# Successive replacements in a nanobody against an RRXRR domain-containing protein

The target is an RRXRR domain-containing protein from Clostridia.

Target sequence: MKTLKLRFLAAEIELHWWFIRRQRRKGNALLKAGIPRSSPKINKLNRRYSSRCAKVINAQKKYEHVLPLTRG

Starting nanobody, the first reference: QVQLQESGGGLEQAGDSLRLSCAASGLTFSDYAFGWFRQAPGKEREFVAYIDYNGIFTYYTNSVKGRFTISRDNAKNTVYLQMNSLKPEDTAVYYCARGRERRLILLPGEADYWGQGTQVTVSS

Every structure here, and every change in binding, is computed by a model that scores predicted interfaces; nothing is measured. Residues are numbered sequentially along each chain.

## Leucine 107 to histidine

The first step replaces leucine 107, in the binder's third CDR loop, with histidine. The leucine only grazes the target's Gln60 and Glu64.

The target bound by this variant is predicted to associate about as readily as with the reference, which stays unchanged. His107 makes no lasting contact with the target. Since the leucine contributes little here, exchanging it for a more polar ring probably costs little.

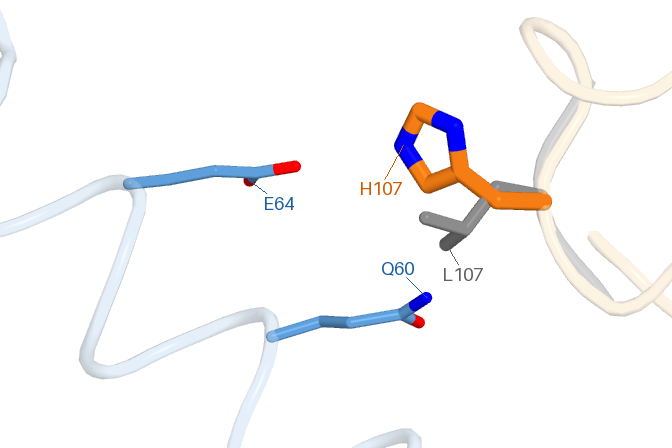
Close-up of the leucine 107 to histidine replacement, with the old side chain in gray, the new one in orange and the target's Gln60 and Glu64 in blue. Each close-up shows one of several predicted models, with close polar atoms joined by dashes; the discussion ignores those that don't recur across predictions.

## Tyrosine 53 to phenylalanine

Tyrosine 53 lies in the second CDR loop. It packs against the target's Arg24 and hydrogen-bonds to the target's Asn28. Phenylalanine keeps the ring but lacks the hydroxyl.

If this replacement is introduced into the binder, binding to the target is predicted to weaken, and the reference is kept. The model settles on no reliable placement, so there are no new contacts to read. The missing hydroxyl, which leaves the side chain unable to hydrogen-bond to Asn28, is a likely reason.

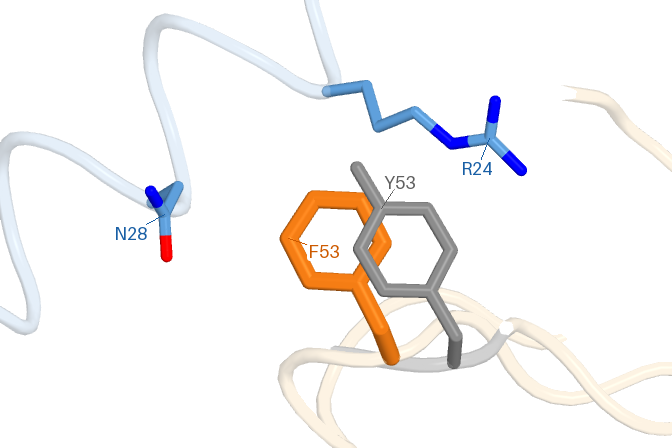
Close-up of the tyrosine 53 to phenylalanine replacement, with the target's Arg24 and Asn28 drawn.

## Aspartate 52 to alanine

Aspartate 52, also in the second CDR loop, forms a salt bridge with the target's Arg24. It also packs against and hydrogen-bonds to the target's Tyr49. Alanine replaces it.

For this variant, the predicted strength of binding shrinks, and the reference stands. The complex is not placed with confidence. Alanine has neither the charge to pair with Arg24 nor a polar group to reach Tyr49, which plausibly explains the loss.

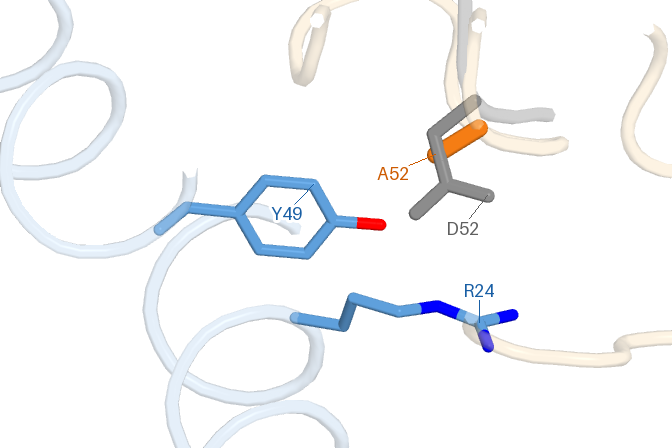
Close-up of the aspartate 52 to alanine replacement, with the target's Arg24 and Tyr49 drawn.

## Isoleucine 56 to tryptophan

Isoleucine 56, in the second CDR loop, packs among the target's Gly27, Leu31, Arg37 and Ile42, while its backbone hydrogen-bonds to the target's Asn46. Tryptophan is much larger.

The target is predicted to associate less readily with this variant than with the reference, which is retained. No dependable pose emerges. The bulk of tryptophan may be too great for the space isoleucine fills.

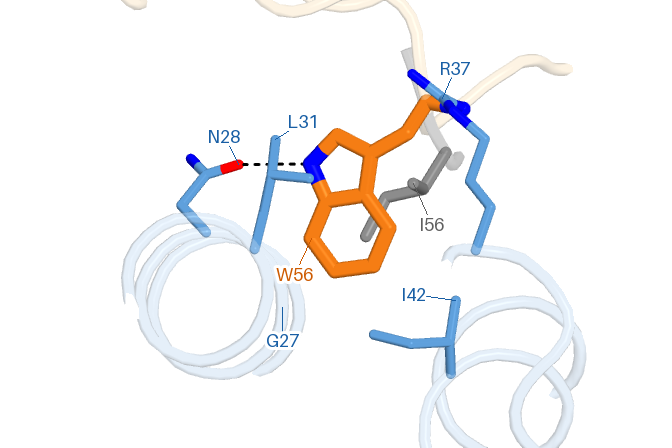
Close-up of the isoleucine 56 to tryptophan replacement, with the target's Gly27, Asn28, Leu31, Arg37 and Ile42 drawn.

## Aspartate 52 to glutamate

Position 52 is revisited, this time with glutamate, which keeps the acid on a longer side chain. The aspartate's partners are still the target's Arg24 and Tyr49.

If this replacement is introduced, binding is predicted to stay about the same, and the reference keeps its aspartate. Glu52 preserves the salt bridge with Arg24 and both contacts with Tyr49, and also packs on Arg24, although the binder's Tyr53 loses its own packing there. The retained negative charge probably accounts for the tolerance.

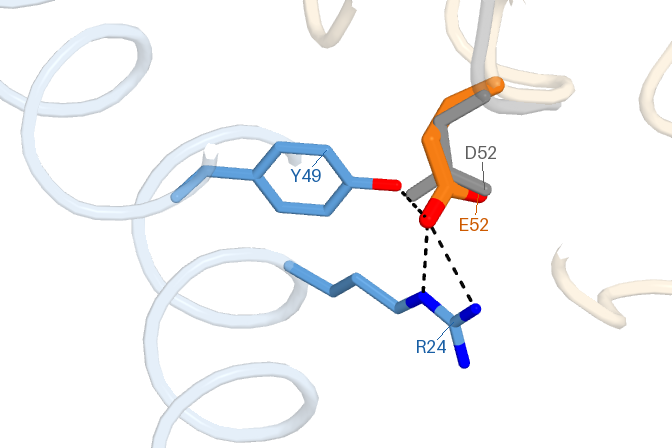
Close-up of the aspartate 52 to glutamate replacement, with the target's Arg24 and Tyr49 drawn.

## Glycine 109 to arginine

Glycine 109, in the third CDR loop, has no steady contact with the target. Arginine brings a long, positively charged side chain.

For this variant, the predicted strength of binding grows, and arginine 109 is carried forward into the reference. Arg109 packs against the target's Glu64 and forms a salt bridge with it. Elsewhere, the binder's Glu110 gains a hydrogen bond to the target's Gln60, and Asp52 now packs on Arg24. The pairing of opposite charges is the likeliest source of the gain.

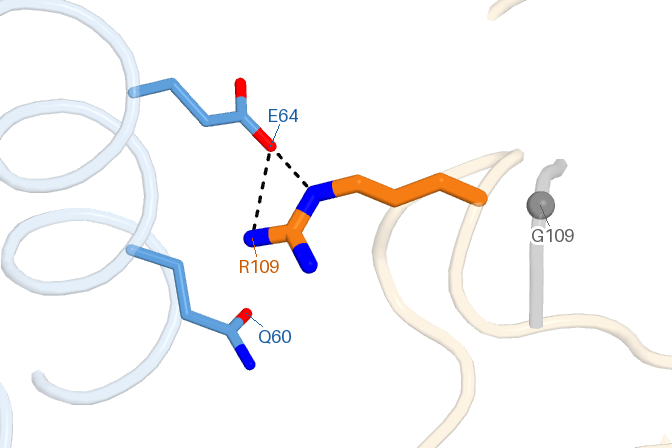
Close-up of the glycine 109 to arginine replacement, with the target's Gln60 and Glu64 drawn.

## Phenylalanine 57 to tryptophan

Phenylalanine 57, in the second CDR loop, packs against the target's Gln23, Arg24, Gly27, Leu45, Asn46 and Tyr49. Tryptophan is a larger aromatic.

The target is predicted to associate less readily with this variant than with the reference, so phenylalanine stays. Trp57 gains a hydrogen bond to Asn28 but no longer packs on Gln23 or Leu45. The binder's Tyr50 loses its contacts with Tyr49, and Asp52 its hydrogen bond there. New packing by Phe47, Leu104 and Leu106 does not compensate. The larger ring system probably fits less well.

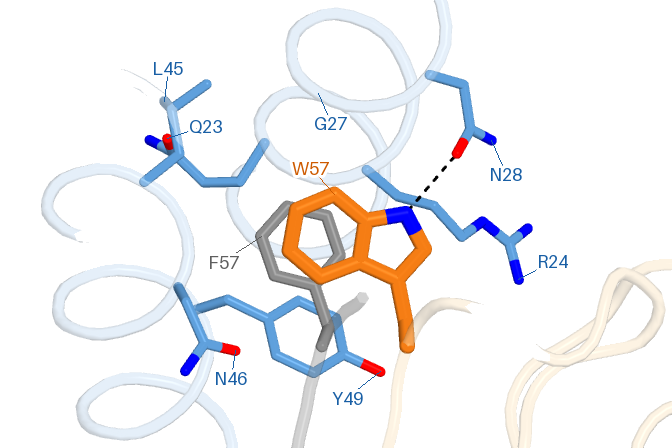
Close-up of the phenylalanine 57 to tryptophan replacement, with the target's Gln23, Arg24, Gly27, Asn28, Leu45, Asn46 and Tyr49 drawn.

## Tyrosine 50 to methionine

Tyrosine 50, in the second CDR loop, packs on the target's Tyr49 and hydrogen-bonds to both Tyr49 and Arg24 in the current reference. Methionine is nonpolar and has no ring.

If this replacement is introduced, binding is predicted to improve by a large margin, and methionine 50 joins the reference. Yet Met50 only packs on Tyr49. Both hydrogen bonds go, as do Asp52's packing on Arg24 and a hydrogen bond from Thr58's backbone to the target's Ser50. The listed contacts do not explain so large a gain.

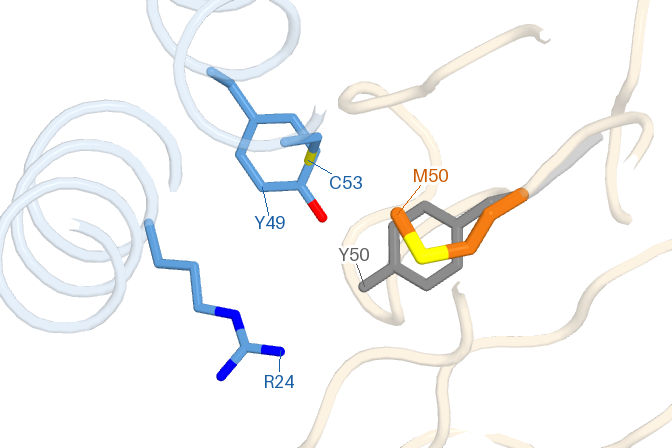
Close-up of the tyrosine 50 to methionine replacement, with the target's Arg24, Tyr49 and Cys53 drawn.

## Aspartate 52 to glycine

Glycine now replaces aspartate 52, whose salt bridge with the target's Arg24 and contacts with Tyr49 remain in the reference.

For this variant, the predicted strength of binding shrinks greatly, and aspartate is kept. The model again offers no trustworthy pose. As with alanine, the negative charge facing Arg24 is gone, a probable cause.

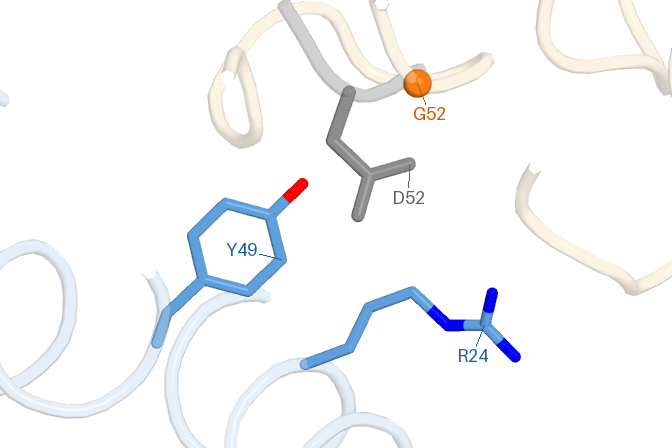
Close-up of the aspartate 52 to glycine replacement, with the target's Arg24 and Tyr49 drawn.

## Tyrosine 53 to aspartate

Tyrosine 53 still packs on the target's Arg24 and hydrogen-bonds to Asn28. Aspartate exchanges the ring for a small, charged side chain.

The target is predicted to associate far less readily with this variant than with the reference, which does not change. Asp53 does form a salt bridge with Arg24, but the bond to Asn28 disappears. Asp52 loses its contacts with Tyr49, and Ile56 its packing on Arg37. One new charge pair apparently cannot make up for these losses.

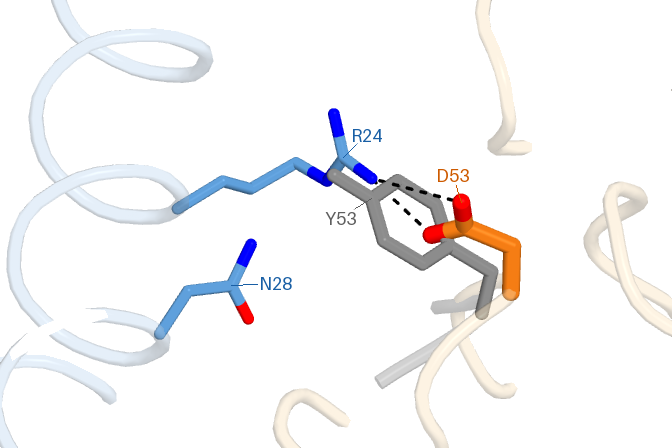
Close-up of the tyrosine 53 to aspartate replacement, with the target's Arg24 and Asn28 drawn.

## Phenylalanine 57 to isoleucine

Isoleucine now takes the place of phenylalanine 57, which packs against the same six target residues as before. It is nonpolar but smaller, and has no ring.

If this replacement is introduced, binding is predicted to weaken severely, and phenylalanine remains. No confident arrangement is found. Isoleucine probably cannot cover so broad a surface.

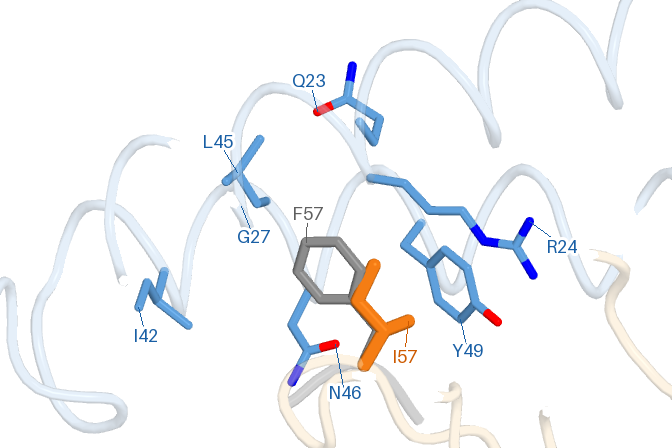
Close-up of the phenylalanine 57 to isoleucine replacement, with the target's Gln23, Arg24, Gly27, Ile42, Leu45, Asn46 and Tyr49 drawn.

## Tyrosine 53 to proline

Proline replaces tyrosine 53, the residue that touches the target's Arg24 and Asn28. It has neither an aromatic ring nor a hydroxyl.

For this variant, the predicted strength of binding shrinks greatly, and the reference keeps tyrosine. Pro53 makes only slight contact with Arg24. Ile56 loses packing on Ile42, Thr58 its side-chain hydrogen bond to Asn46, and Leu104 its packing on Ile20. The absence of both the ring and the hydroxyl is a reasonable explanation.

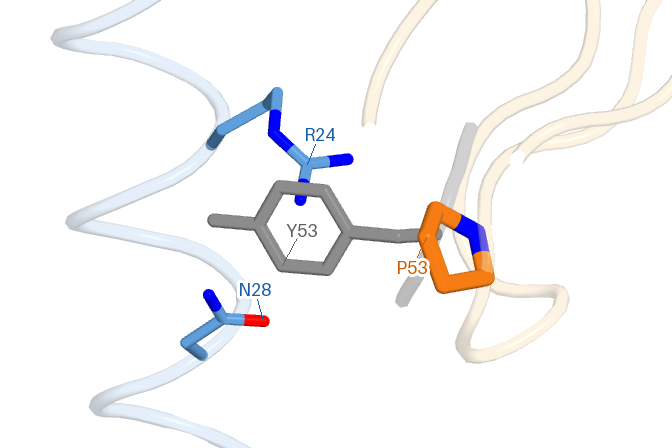
Close-up of the tyrosine 53 to proline replacement, with the target's Arg24 and Asn28 drawn.

## Arginine 103 to isoleucine

Arginine 103, in the third CDR loop, has only marginal contact with the target's Trp17 and Arg24. Isoleucine is uncharged and nonpolar.

The target is predicted to associate far less readily with this variant than with the reference, so arginine stays for now. Ile103 packs on Arg24, but Arg109 loses its packing on Glu64 and Glu110 its hydrogen bond to Gln60. A nonpolar side chain is perhaps a poor neighbor for a charged arginine.

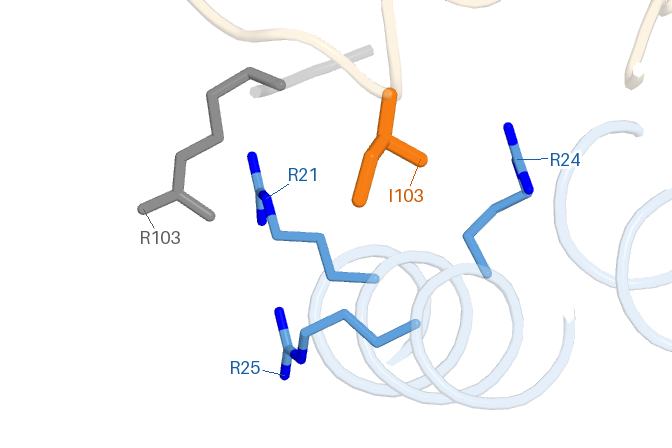
Close-up of the arginine 103 to isoleucine replacement, the old binder laid onto the new pose, with the target's Arg21, Arg24 and Arg25 drawn.

## Arginine 103 to glycine

The same arginine, lightly touching the target's Trp17 and Arg24, is now replaced by glycine, which has no side chain.

If this replacement is introduced, binding is predicted to improve, and glycine 103 enters the reference. Its backbone hydrogen-bonds to Arg24, while Leu104 gives up its packing on Ile20. Removing the positive charge near Arg24 cannot be the whole reason, since isoleucine removes it too; the new backbone bond may contribute.

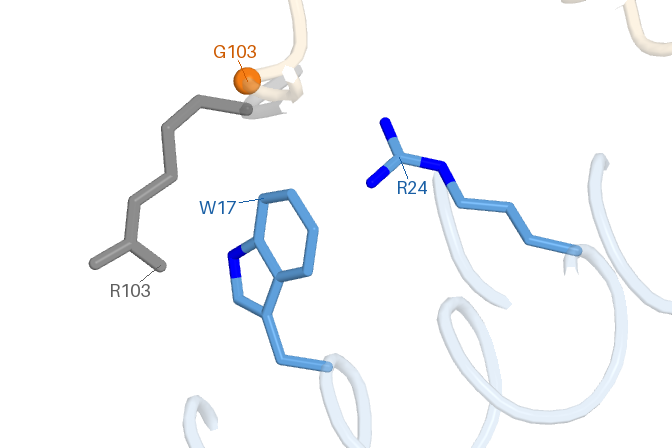
Close-up of the arginine 103 to glycine replacement, with the target's Trp17 and Arg24 drawn.

## Methionine 50 to tyrosine

This step returns position 50 to its original tyrosine, with arginine 109 and glycine 103 in place. Methionine packs on the target's Tyr49.

For this variant, the predicted strength of binding shrinks greatly, and methionine is kept. Tyr50 recovers its hydrogen bonds to Arg24 and Tyr49 and still packs on Tyr49. The preference for methionine thus holds in this background too, again without an explanation in the contacts.

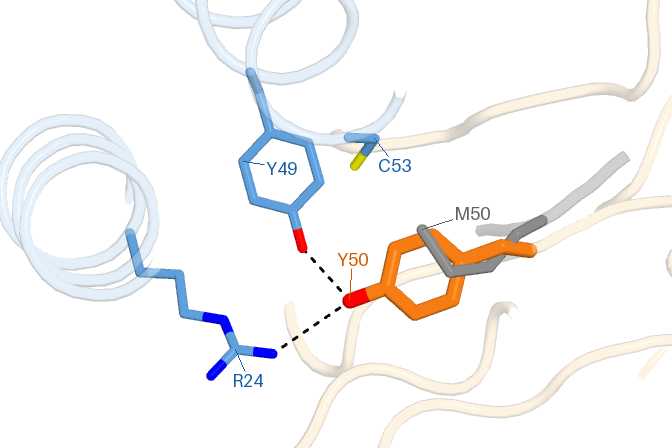
Close-up of the methionine 50 to tyrosine replacement, with the target's Arg24, Tyr49 and Cys53 drawn.

## Isoleucine 56 to tyrosine

Tyrosine replaces isoleucine 56, which packs against the target's Gly27, Leu31, Arg37 and Ile42 and hydrogen-bonds to Asn46 through its backbone.

The target is predicted to associate far less readily with this variant than with the reference, and isoleucine stays. Tyr56 retains all four packing partners but loses the backbone bond. Met50 and Asp52 also lose their contacts with Tyr49, despite scattered gains by Phe47, Tyr59 and Leu104. The larger side chain probably disturbs its surroundings.

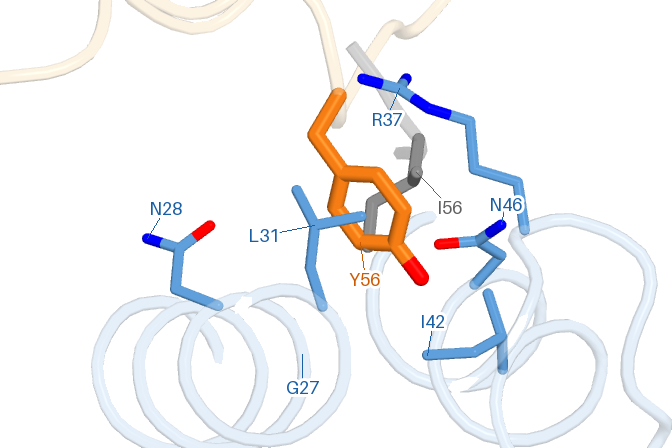
Close-up of the isoleucine 56 to tyrosine replacement, with the target's Gly27, Asn28, Leu31, Arg37, Ile42 and Asn46 drawn.

## The resulting design

The best design carries arginine 109, methionine 50 and glycine 103, and is predicted to bind far better than the starting nanobody.

Final sequence: QVQLQESGGGLEQAGDSLRLSCAASGLTFSDYAFGWFRQAPGKEREFVAMIDYNGIFTYYTNSVKGRFTISRDNAKNTVYLQMNSLKPEDTAVYYCARGRERGLILLPREADYWGQGTQVTVSS

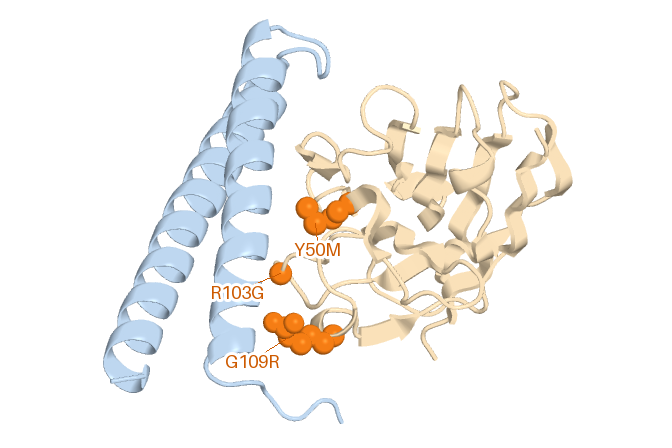
The whole final complex, with the target in pale blue, the binder in pale orange, and the side chains that differ from the start shown as orange spheres.

## What this target asks of a binder

The predictions favor a second CDR loop that carries most of the interface. Position 52 needs an acid to face the target's Arg24: aspartate and glutamate score alike, whereas alanine and glycine do not suffice. Position 53 favors tyrosine, with both its ring and its hydroxyl; phenylalanine, aspartate and proline each fall short. Position 56 calls for a compact nonpolar side chain such as isoleucine, not a large aromatic. Position 57 favors phenylalanine over both the bulkier tryptophan and the smaller isoleucine. At position 50, methionine is strongly preferred to tyrosine in both backgrounds tried, for reasons the contacts leave open.

In the third CDR loop, an arginine at position 109 is favored for its charge pairing with the target's Glu64. Glycine suits position 103 better than arginine or isoleucine, while position 107 seems tolerant, though only histidine is tried there.

The main things to avoid are losing the negative charge at position 52, overfilling position 56, and judging a replacement by its new contacts alone: aspartate 53 gains a salt bridge and tyrosine 50 regains hydrogen bonds, yet both are predicted to bind far less well.